# Fitting an antibody to a thioredoxin domain

A lysine sits in a surface loop of the target, a thioredoxin domain-containing protein, with a tyrosine on one side and an isoleucine on the other. The heavy and light chains of an antibody Fv meet around it. Every structure and outcome here reflects how a prediction model sees the interface, and none comes from an experiment.

The target sequence: MRKIVICGAKWCTPCKHVLNTLRVQVEQERPGTTEYIDLQEEPQAIDKYKVYKIPMVILEEDGKPLRSYVGTYPNHLEIVKWLKGELNDRDL

The starting antibody: VH: EVKLQESGGGLVQPGGSMKLSCVASGFTLKGKELSWVRQSPEKGLEWVAEIYPKSQGFATHYAESVKGKFIISRDDSKSRLYLQMNSLRAEDTGIYYCVLLDTKPTIRSYWGQGTSVTVSS VL: DIQLTQSPAFMAASPGEKVTITCSVSSSILSILLHWYQQKSETSPKPWIYGASKLVSGVPVRFSGSGSGTSYSLTISSMEAEDAATYYCQQTSADTTTFGGGTKLEIK

Folding the sequences together gives this model.
């Protein structure tokens, strides 16, 4: 069960951009495959995902973080292919 | 032992250009976030630019004060980071540090000794 | 964007005194994004505390960091002569990084 996890915070303008673009696009293609974590509300996610900058986008399979991104992210079509099992996380 | 060494600084006239270099030894640059930070008495420490690893498309970000003037680049095979500085002005004077961010096992930055840049007529 | 204000800009402390240096942040941030550096004359800044409270390896245990939201501090439980330096706070994000103005700490 593949999903993406987006870690951010309320004050973070780039986080809002990811939520309004990448997240929306992925959810339109594959509903229910994204999760947003506000790190001010769920600080335990910082250690789980080794967060050092936000926004951070994580490729997660069966609760296990496989790969994370800061700064730039795979486009939503590549993420959707990965969510479907058509790509390996290393192909992104 | 991780070591970073900057070079290429010196005296330059306003409007001039200069290219800084940073060589790394004792580790691989692959997978690591790299940046330049400068320091002056008037502005203190100021982040200048960053460049992400290949896995993130070598994406770059710049401080507004240098956007359009400076170009950060990296050559992981040569363990080098570069900063091309153009259209230099007096406010670009300072000590320029090469900085490597390592996130494993814990978040740690590594700083070089710095190279001095003086923009003066 | 996010501005960091350090206080005091300068202070002196006798050996054995407790020292507290503060960093005020213009907007609430995550503590994991707040870091401290020590800089001695004619050397580069050294990472000192990361994630607001975690000591960099080799930093003496008399140092500690705390804080959340908009208010962070670095504390030295008992001042030693070698602790005389300038201390900087820093916040990080994916596309922004800012530093405080520094606090110069001298030994009396």
């Amino acid at each position: 069960m593949r999903k993406i996890v987006i870690c951010g915070a309320k004050w973070c303008t780039p986080c809002k951009h990811v939520l309004n673009t990448l997240r929306v696009q992925v959810e339109q293609e594959r509903p229910g495959t994204t999760e947003y974590i506000d790190l001010q509300e769920e600080p335990q996610a910082i250690d789980k995902y080794k967060v050092y900058k936000i926004p951070m986008v994580i490729l997660e399979e069966d609760g296990k973080p496989l790969r994370s991104y800061v700064g730039t992210y795979p486009n939503h079509l590549e993420i959707v292919k990965w969510l479907k099992g058509e790509l390996n996380d290393r192909d992104l | 032992e991780v070591k970073l060494q900057e070079s290429g600084g010196g005296l330059v006239q306003p409007g001039g250009s200069m290219k800084l270099s940073c060589v790394a030894s004792g580790f691989t640059l692959k997978g690591k976030e790299l940046s330049w930070v400068r320091q002056s008495p008037e502005k203190g420490l100021e982040w200048v630019a960053e460049i992400y690893p290949k896995s993130q498309g070598f994406a770059t970000h710049y401080a507004e004060s240098v956007k359009g003037k400076f170009i950060i680049s990296r050559d992981d095979s040569k363990s080098r980071l570069y900063l091309q500085m153009n259209s230099l002005r007096a406010e670009d004077t300072g000590i320029y540090y090469c900085v490597l961010l390592d996130t494993k096992p814990t978040i740690r930055s590594y700083w070089g000794q710095g190279t001095s840049v003086t923009v003066s007529s | 964007d996010i501005q960091l204000t350090q206080s005091p800009a300068f202070m002196a402390a006798s050996p054995g005194e407790k020292v507290t240096i503060t960093c005020s942040v213009s907007s609430s941030i995550l503590s994991i994004l707040l870091h401290w550096y020590q800089q001695k004359s004619e050397t580069s800044p050294k990472p000192w505390i990361y994630g607001a409270s975690k000591l960099v390896s080799g930093v003496p245990v008399r140092f500690s960091g705390s804080g959340s939201g908009t208010s962070y501090s670095l504390t030295i439980s008992s001042m030693e002569a070698e602790d005389a330096a300038t201390y900087y706070c820093q916040q990080t994000s994916a596309d922004t990084t800012t530093f405080g103005g520094g606090t110069k700490l001298e030994i009396k």

Residues are numbered sequentially along each chain, not by an antibody scheme, which makes the lysine target K53. Each trial mutates the current lead, initially the starting antibody, and its mutations carry forward only if it comes out ahead.

## The light chain's edge at target W11

What does a large aromatic ring do at the edge of the site? Light S28F replaces a CDR-L1 serine that only grazes target W11 and Q40. The variant comes out level in the prediction. The phenylalanine rests against both residues, and heavy Q56 and light L33 pick up contacts too, so added contact alone does not guarantee a gain.

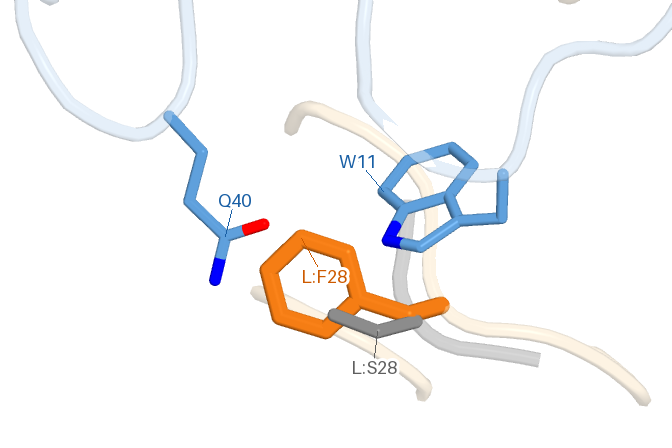
Light S28F beside target W11 and Q40, with the old side chain in gray, the new one in orange and target residues in blue. Here and below, any dashes link polar atoms that lie close in one sampled model; the description keeps to bonds found in a majority of the models.

## The heavy chain around target K53

What happens when heavy E33I and light L33S go in together? Heavy E33, in CDR-H1, forms a salt bridge with target K53, while light L33, in CDR-L1, lies against target W11. The pair comes out far behind in the prediction, and the antibody can no longer be placed with confidence. Losing the charge pair is a plausible cause, though this trial cannot separate the mutations.

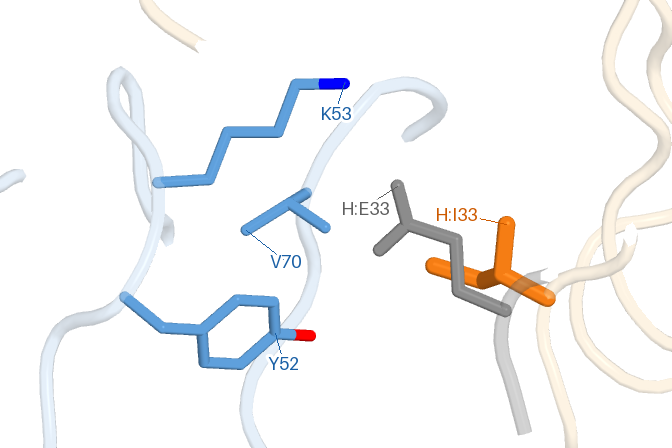
Heavy E33I with target Y52, K53 and V70.

Can a neutral polar residue stand in for that glutamate? Heavy E33N, on its own, swaps the acid that pairs with target K53 for a shorter amide. The prediction puts it far behind, with no dependable pose. Polarity alone seems insufficient, and the position probably needs glutamate's charge, its reach, or both.

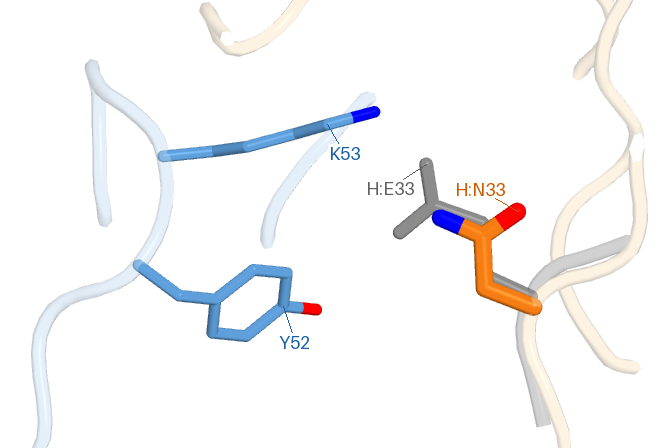
Heavy E33N laid onto the earlier design's pose, next to target Y52 and K53.

How does arginine fare in place of a CDR-H2 tyrosine? Heavy Y52R changes a residue that hydrogen-bonds to target K53 and covers target V70 and G71. It comes out behind the current lead. The pose is too uncertain to read, but arginine lacks the aromatic ring and would bring positive charge near the lysine, and either could be costly.

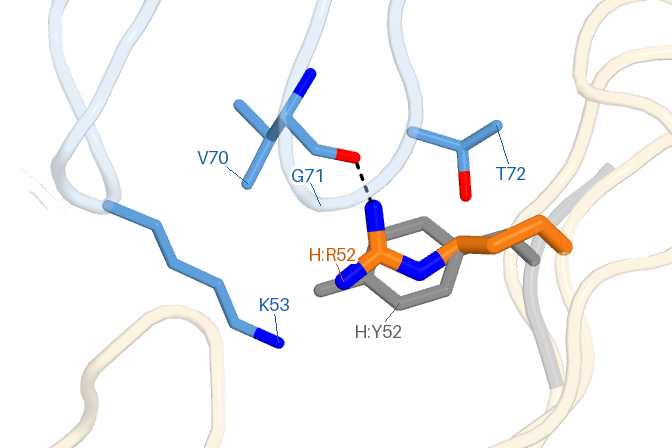
Heavy Y52R among target K53, V70, G71 and T72.

## The light chain along target K53 and I54

Does side-chain size matter in the middle of CDR-L1? Light L30A trims a leucine nestled among target L39, Q40 and I54 to a methyl group. This variant falls behind in the prediction, and no reliable arrangement emerges. Alanine is probably too short to cover the largely nonpolar patch that leucine occupies.

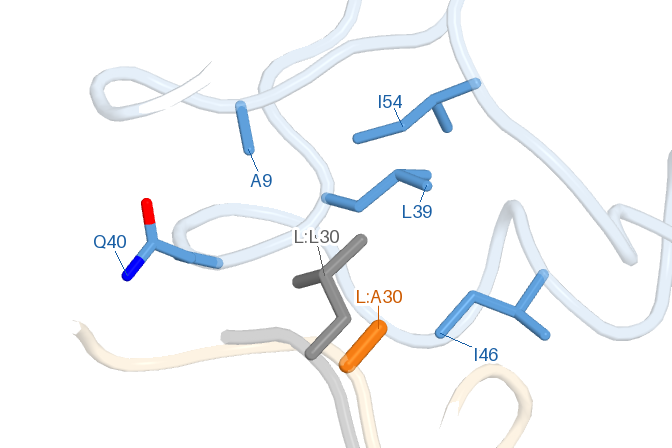
Light L30A with target A9, L39, Q40, I46 and I54.

What if a nearby leucine becomes an acid? Light L33E puts glutamate where the side chain has been leaning on target W11. It comes out ahead in the prediction and becomes the current lead.

The glutamate lies along target K53 and hydrogen-bonds to the backbone of target I54. Meanwhile, light S28 replaces light I29 against target W11, and heavy L101 leaves target Y52. An acid plausibly suits the neighborhood of a lysine and a backbone amide better than leucine does, although this one forms no salt bridge in the model.

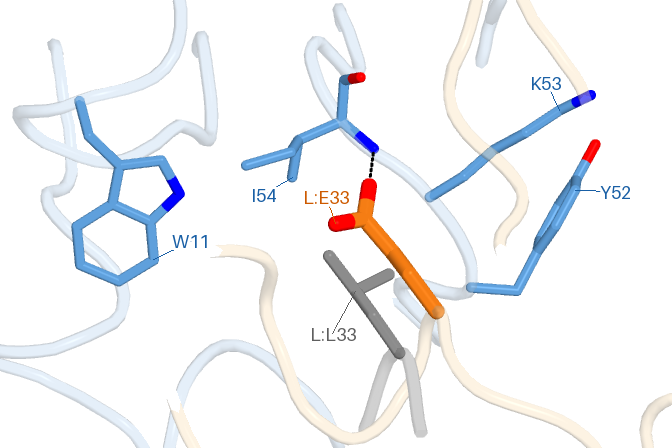
Light L33E with target W11, Y52, K53 and I54.

How much difference can a hydroxyl make? Light T92V, in CDR-L3, exchanges that group for a methyl on a residue that only brushes target Y52 and K53. The variant comes out far ahead in the prediction, so the current lead now carries light L33E and T92V.

Valine settles against target K53, and light S28 trades its contact with target W11 for a hydrogen bond to target Q40. Lysine has a long hydrocarbon stem beneath its charged tip, and valine, nearly the same shape as threonine, likely gives that stem a better nonpolar neighbor.

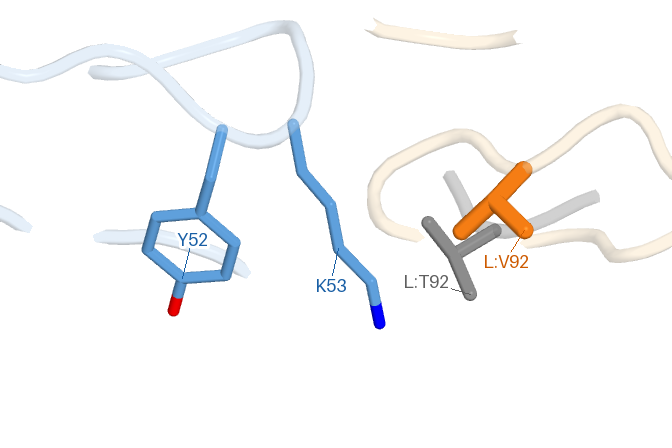
Light T92V beside target Y52 and K53.

## The heavy loops around target Y52 and K53

What does reversing a charge in CDR-H1 do? Heavy E33K replaces the glutamate that bridges to target K53 and, in the current lead, also touches and hydrogen-bonds to target Y52. The result lands far behind in the prediction, without a trustworthy pose. Repulsion between the lysines may contribute, but neutral asparagine also fares badly, so losing the glutamate may be explanation enough.

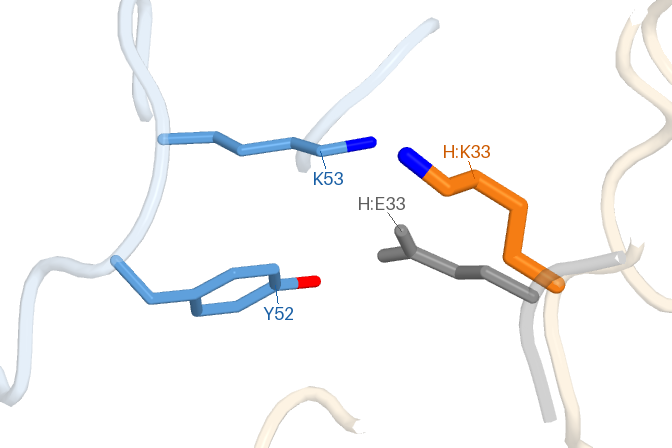
Heavy E33K laid onto the earlier design's pose, near target Y52 and K53.

How does CDR-H3 respond to heavy P105E with heavy I107L? The proline has no lasting contact with the target, and the isoleucine sits against target Y52. The prediction rates the pair about even with the current lead, so neither is kept. Leucine takes over the contact with target Y52 and the glutamate finds no steady partner, consistent with an interface that has changed little.

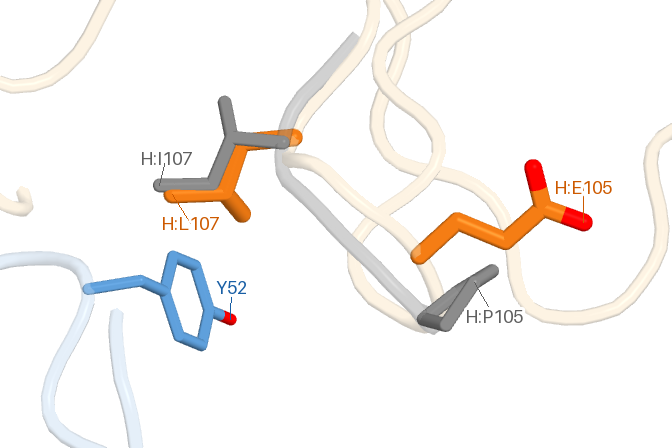
Heavy I107L and P105E with target Y52.

Can a different kind of ring serve in CDR-H2? Heavy Y52P puts proline in place of the tyrosine that engages target K53, V70 and G71. It comes out far behind in the prediction.

Proline makes no consistent contact, and the interface shifts around it. Some packing appears elsewhere, but heavy Q56 loses its hydrogen bond to the target V70 backbone, and light S28 loses its bond to target Q40. Together with the arginine result, this suggests that tyrosine's flat ring and hydroxyl suit the spot. Proline may also distort the loop.

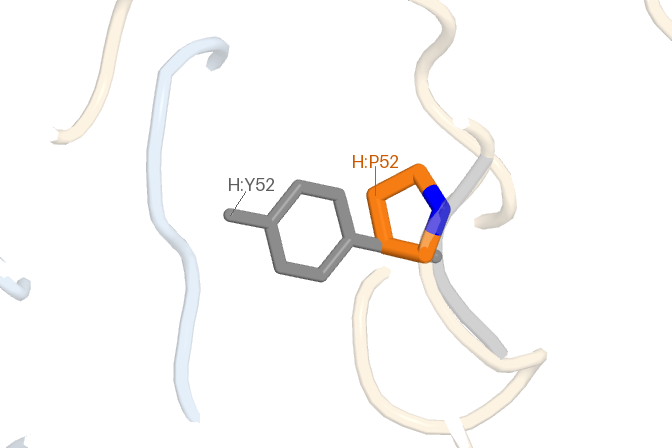
Heavy Y52P, with the old binder laid onto the new pose and no target residue close enough to draw.

## CDR-L3 and the heavy chain's contacts

Does the hydroxyl next door to light V92 matter? Light S93A removes it from a serine in glancing contact with target P14, K53 and I54. The prediction is essentially unchanged, and serine stays. Alanine still only skims target K53 and I54, so the position probably contributes little with either small side chain.

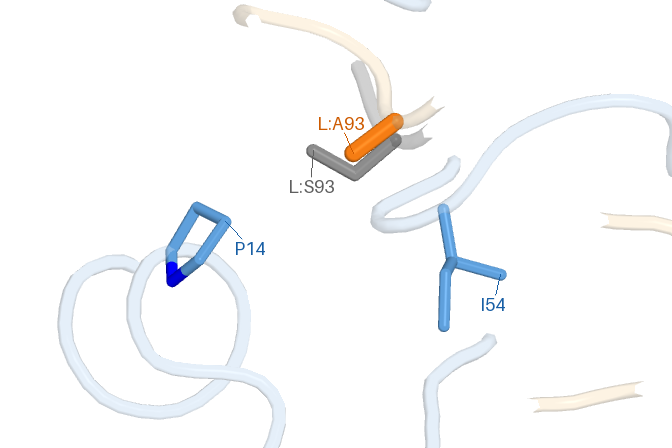
Light S93A near target P14 and I54.

What comes of combining heavy Q56D with light V92I? The CDR-H2 glutamine hydrogen-bonds to the backbone of target S68 and V70 and rests on target Y69, while the valine touches target K53. This variant draws level in the prediction and is not carried forward. Aspartate keeps only the bond to target V70, and isoleucine maintains the lysine contact. Both positions may have some latitude, though opposing effects could also cancel.

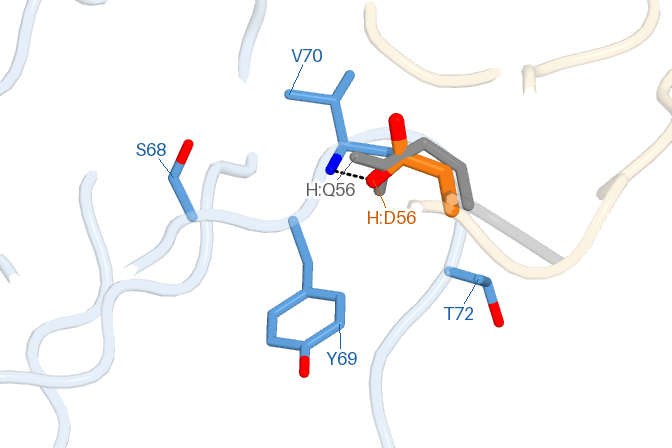
Heavy Q56D with target S68, Y69, V70 and T72.

What about heavy T103P together with light V92T? The first changes a CDR-H3 threonine lying against target Y52, and the second returns the valine beside target K53 to its starting identity. In the prediction, the combination falls far behind.

Proline still contacts target Y52, but the restored threonine hardly reaches target K53, and heavy S55 loses a backbone hydrogen bond to target R67, among other shifts. Since light T92V alone brings a large gain, undoing it could account for the drop. The proline's own effect remains unknown.

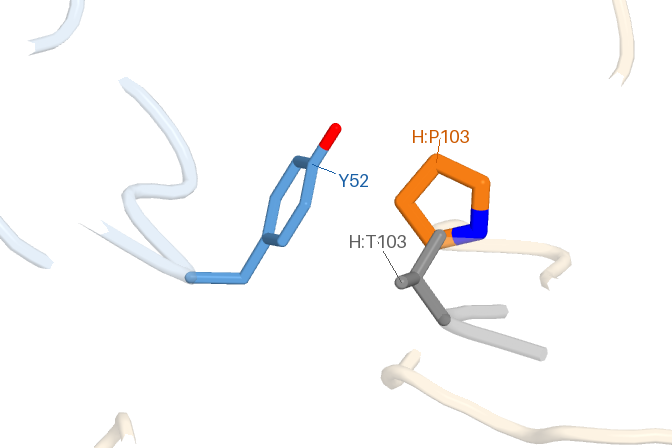
Heavy T103P beside target Y52.

## CDR-H3 and CDR-H1 beside target Y52

How does heavy I107L do when paired with heavy S109E? Of these CDR-H3 residues, the isoleucine touches target Y52 and the serine has no stable target contact. The pair comes out ahead in the prediction, and both mutations join the current lead.

Leucine keeps the contact with target Y52, while the glutamate makes no steady contact, so the contacts do not explain the gain. The level result for heavy I107L with P105E hints at a role for S109E, but neither mutation is tested alone.

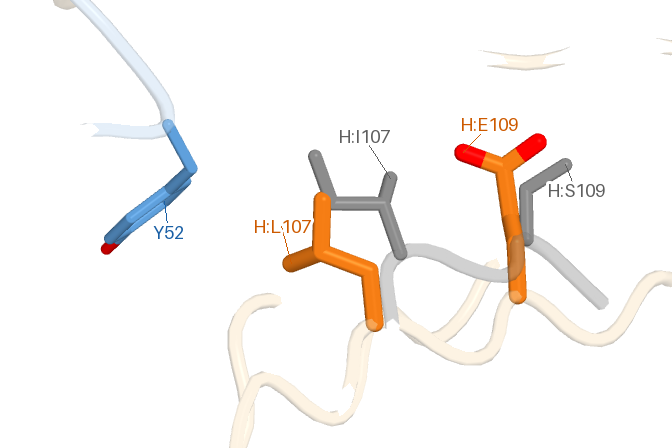
Heavy I107L and S109E with target Y52.

Does asparagine behave differently in CDR-H1 now that its surroundings have changed? Heavy E33N again removes the salt bridge partner of target K53, which here also presses against and hydrogen-bonds to target Y52. The variant comes out far behind in the prediction, and its placement on the target is uncertain. The gains elsewhere, including the acid at light 33, apparently cannot substitute for this glutamate.

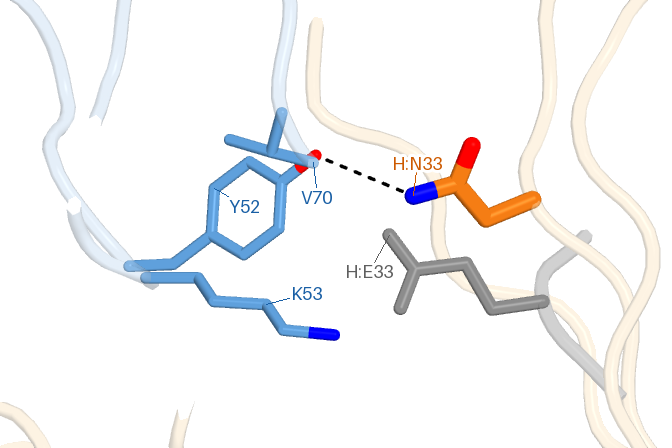
Heavy E33N with target Y52, K53 and V70.

## The interface as a whole

The best design overall carries light L33E and T92V with heavy I107L and S109E. It comes out far ahead of the starting antibody in the prediction, with a confidently modelled interface.

Its sequence: VH: EVKLQESGGGLVQPGGSMKLSCVASGFTLKGKELSWVRQSPEKGLEWVAEIYPKSQGFATHYAESVKGKFIISRDDSKSRLYLQMNSLRAEDTGIYYCVLLDTKPTLREYWGQGTSVTVSS VL: DIQLTQSPAFMAASPGEKVTITCSVSSSILSIELHWYQQKSETSPKPWIYGASKLVSGVPVRFSGSGSGTSYSLTISSMEAEDAATYYCQQVSADTTTFGGGTKLEIK

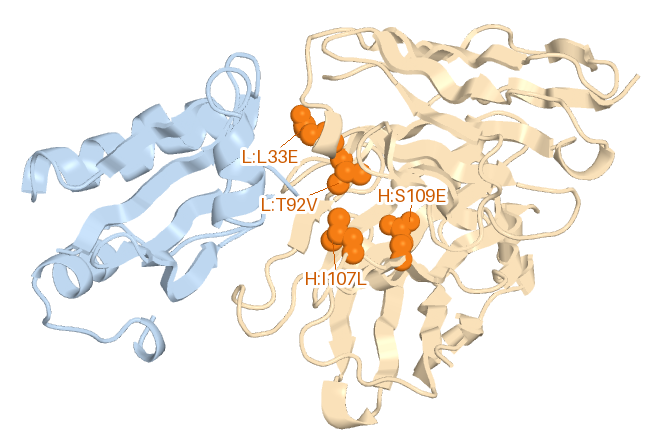
The whole final complex, with the target in pale blue, the binder in pale orange and side chains that differ from the start as orange spheres.

Above all, the predictions favor a binder that accommodates both the charge and the hydrocarbon of target K53. Glutamates at heavy 33 and 50 form salt bridges with it, although only heavy 33 is tested. A tyrosine at heavy 52 hydrogen-bonds to it while covering target V70 and G71. Light 92 does better with nonpolar valine than with threonine, and isoleucine may serve too.

Beside the lysine, the predictions favor leucine over alanine at light 30, against target A9, L39, Q40 and I54. They favor glutamate over leucine at light 33, where the final model shows packing against target I54 in place of the earlier hydrogen bond. Light A94 bonds backbone to backbone with target I54, and heavy T103, heavy L107 and light I32 gather around target Y52. Leucine at heavy 107 and glutamate at heavy 109 are favored as a pair.

Extra bulk at light 28 and alanine at light 93 offer no clear predicted benefit. The changes to avoid are neutralizing or reversing the charge at heavy 33, replacing heavy Y52 with arginine or proline, shrinking light L30, and putting the hydroxyl back at light 92.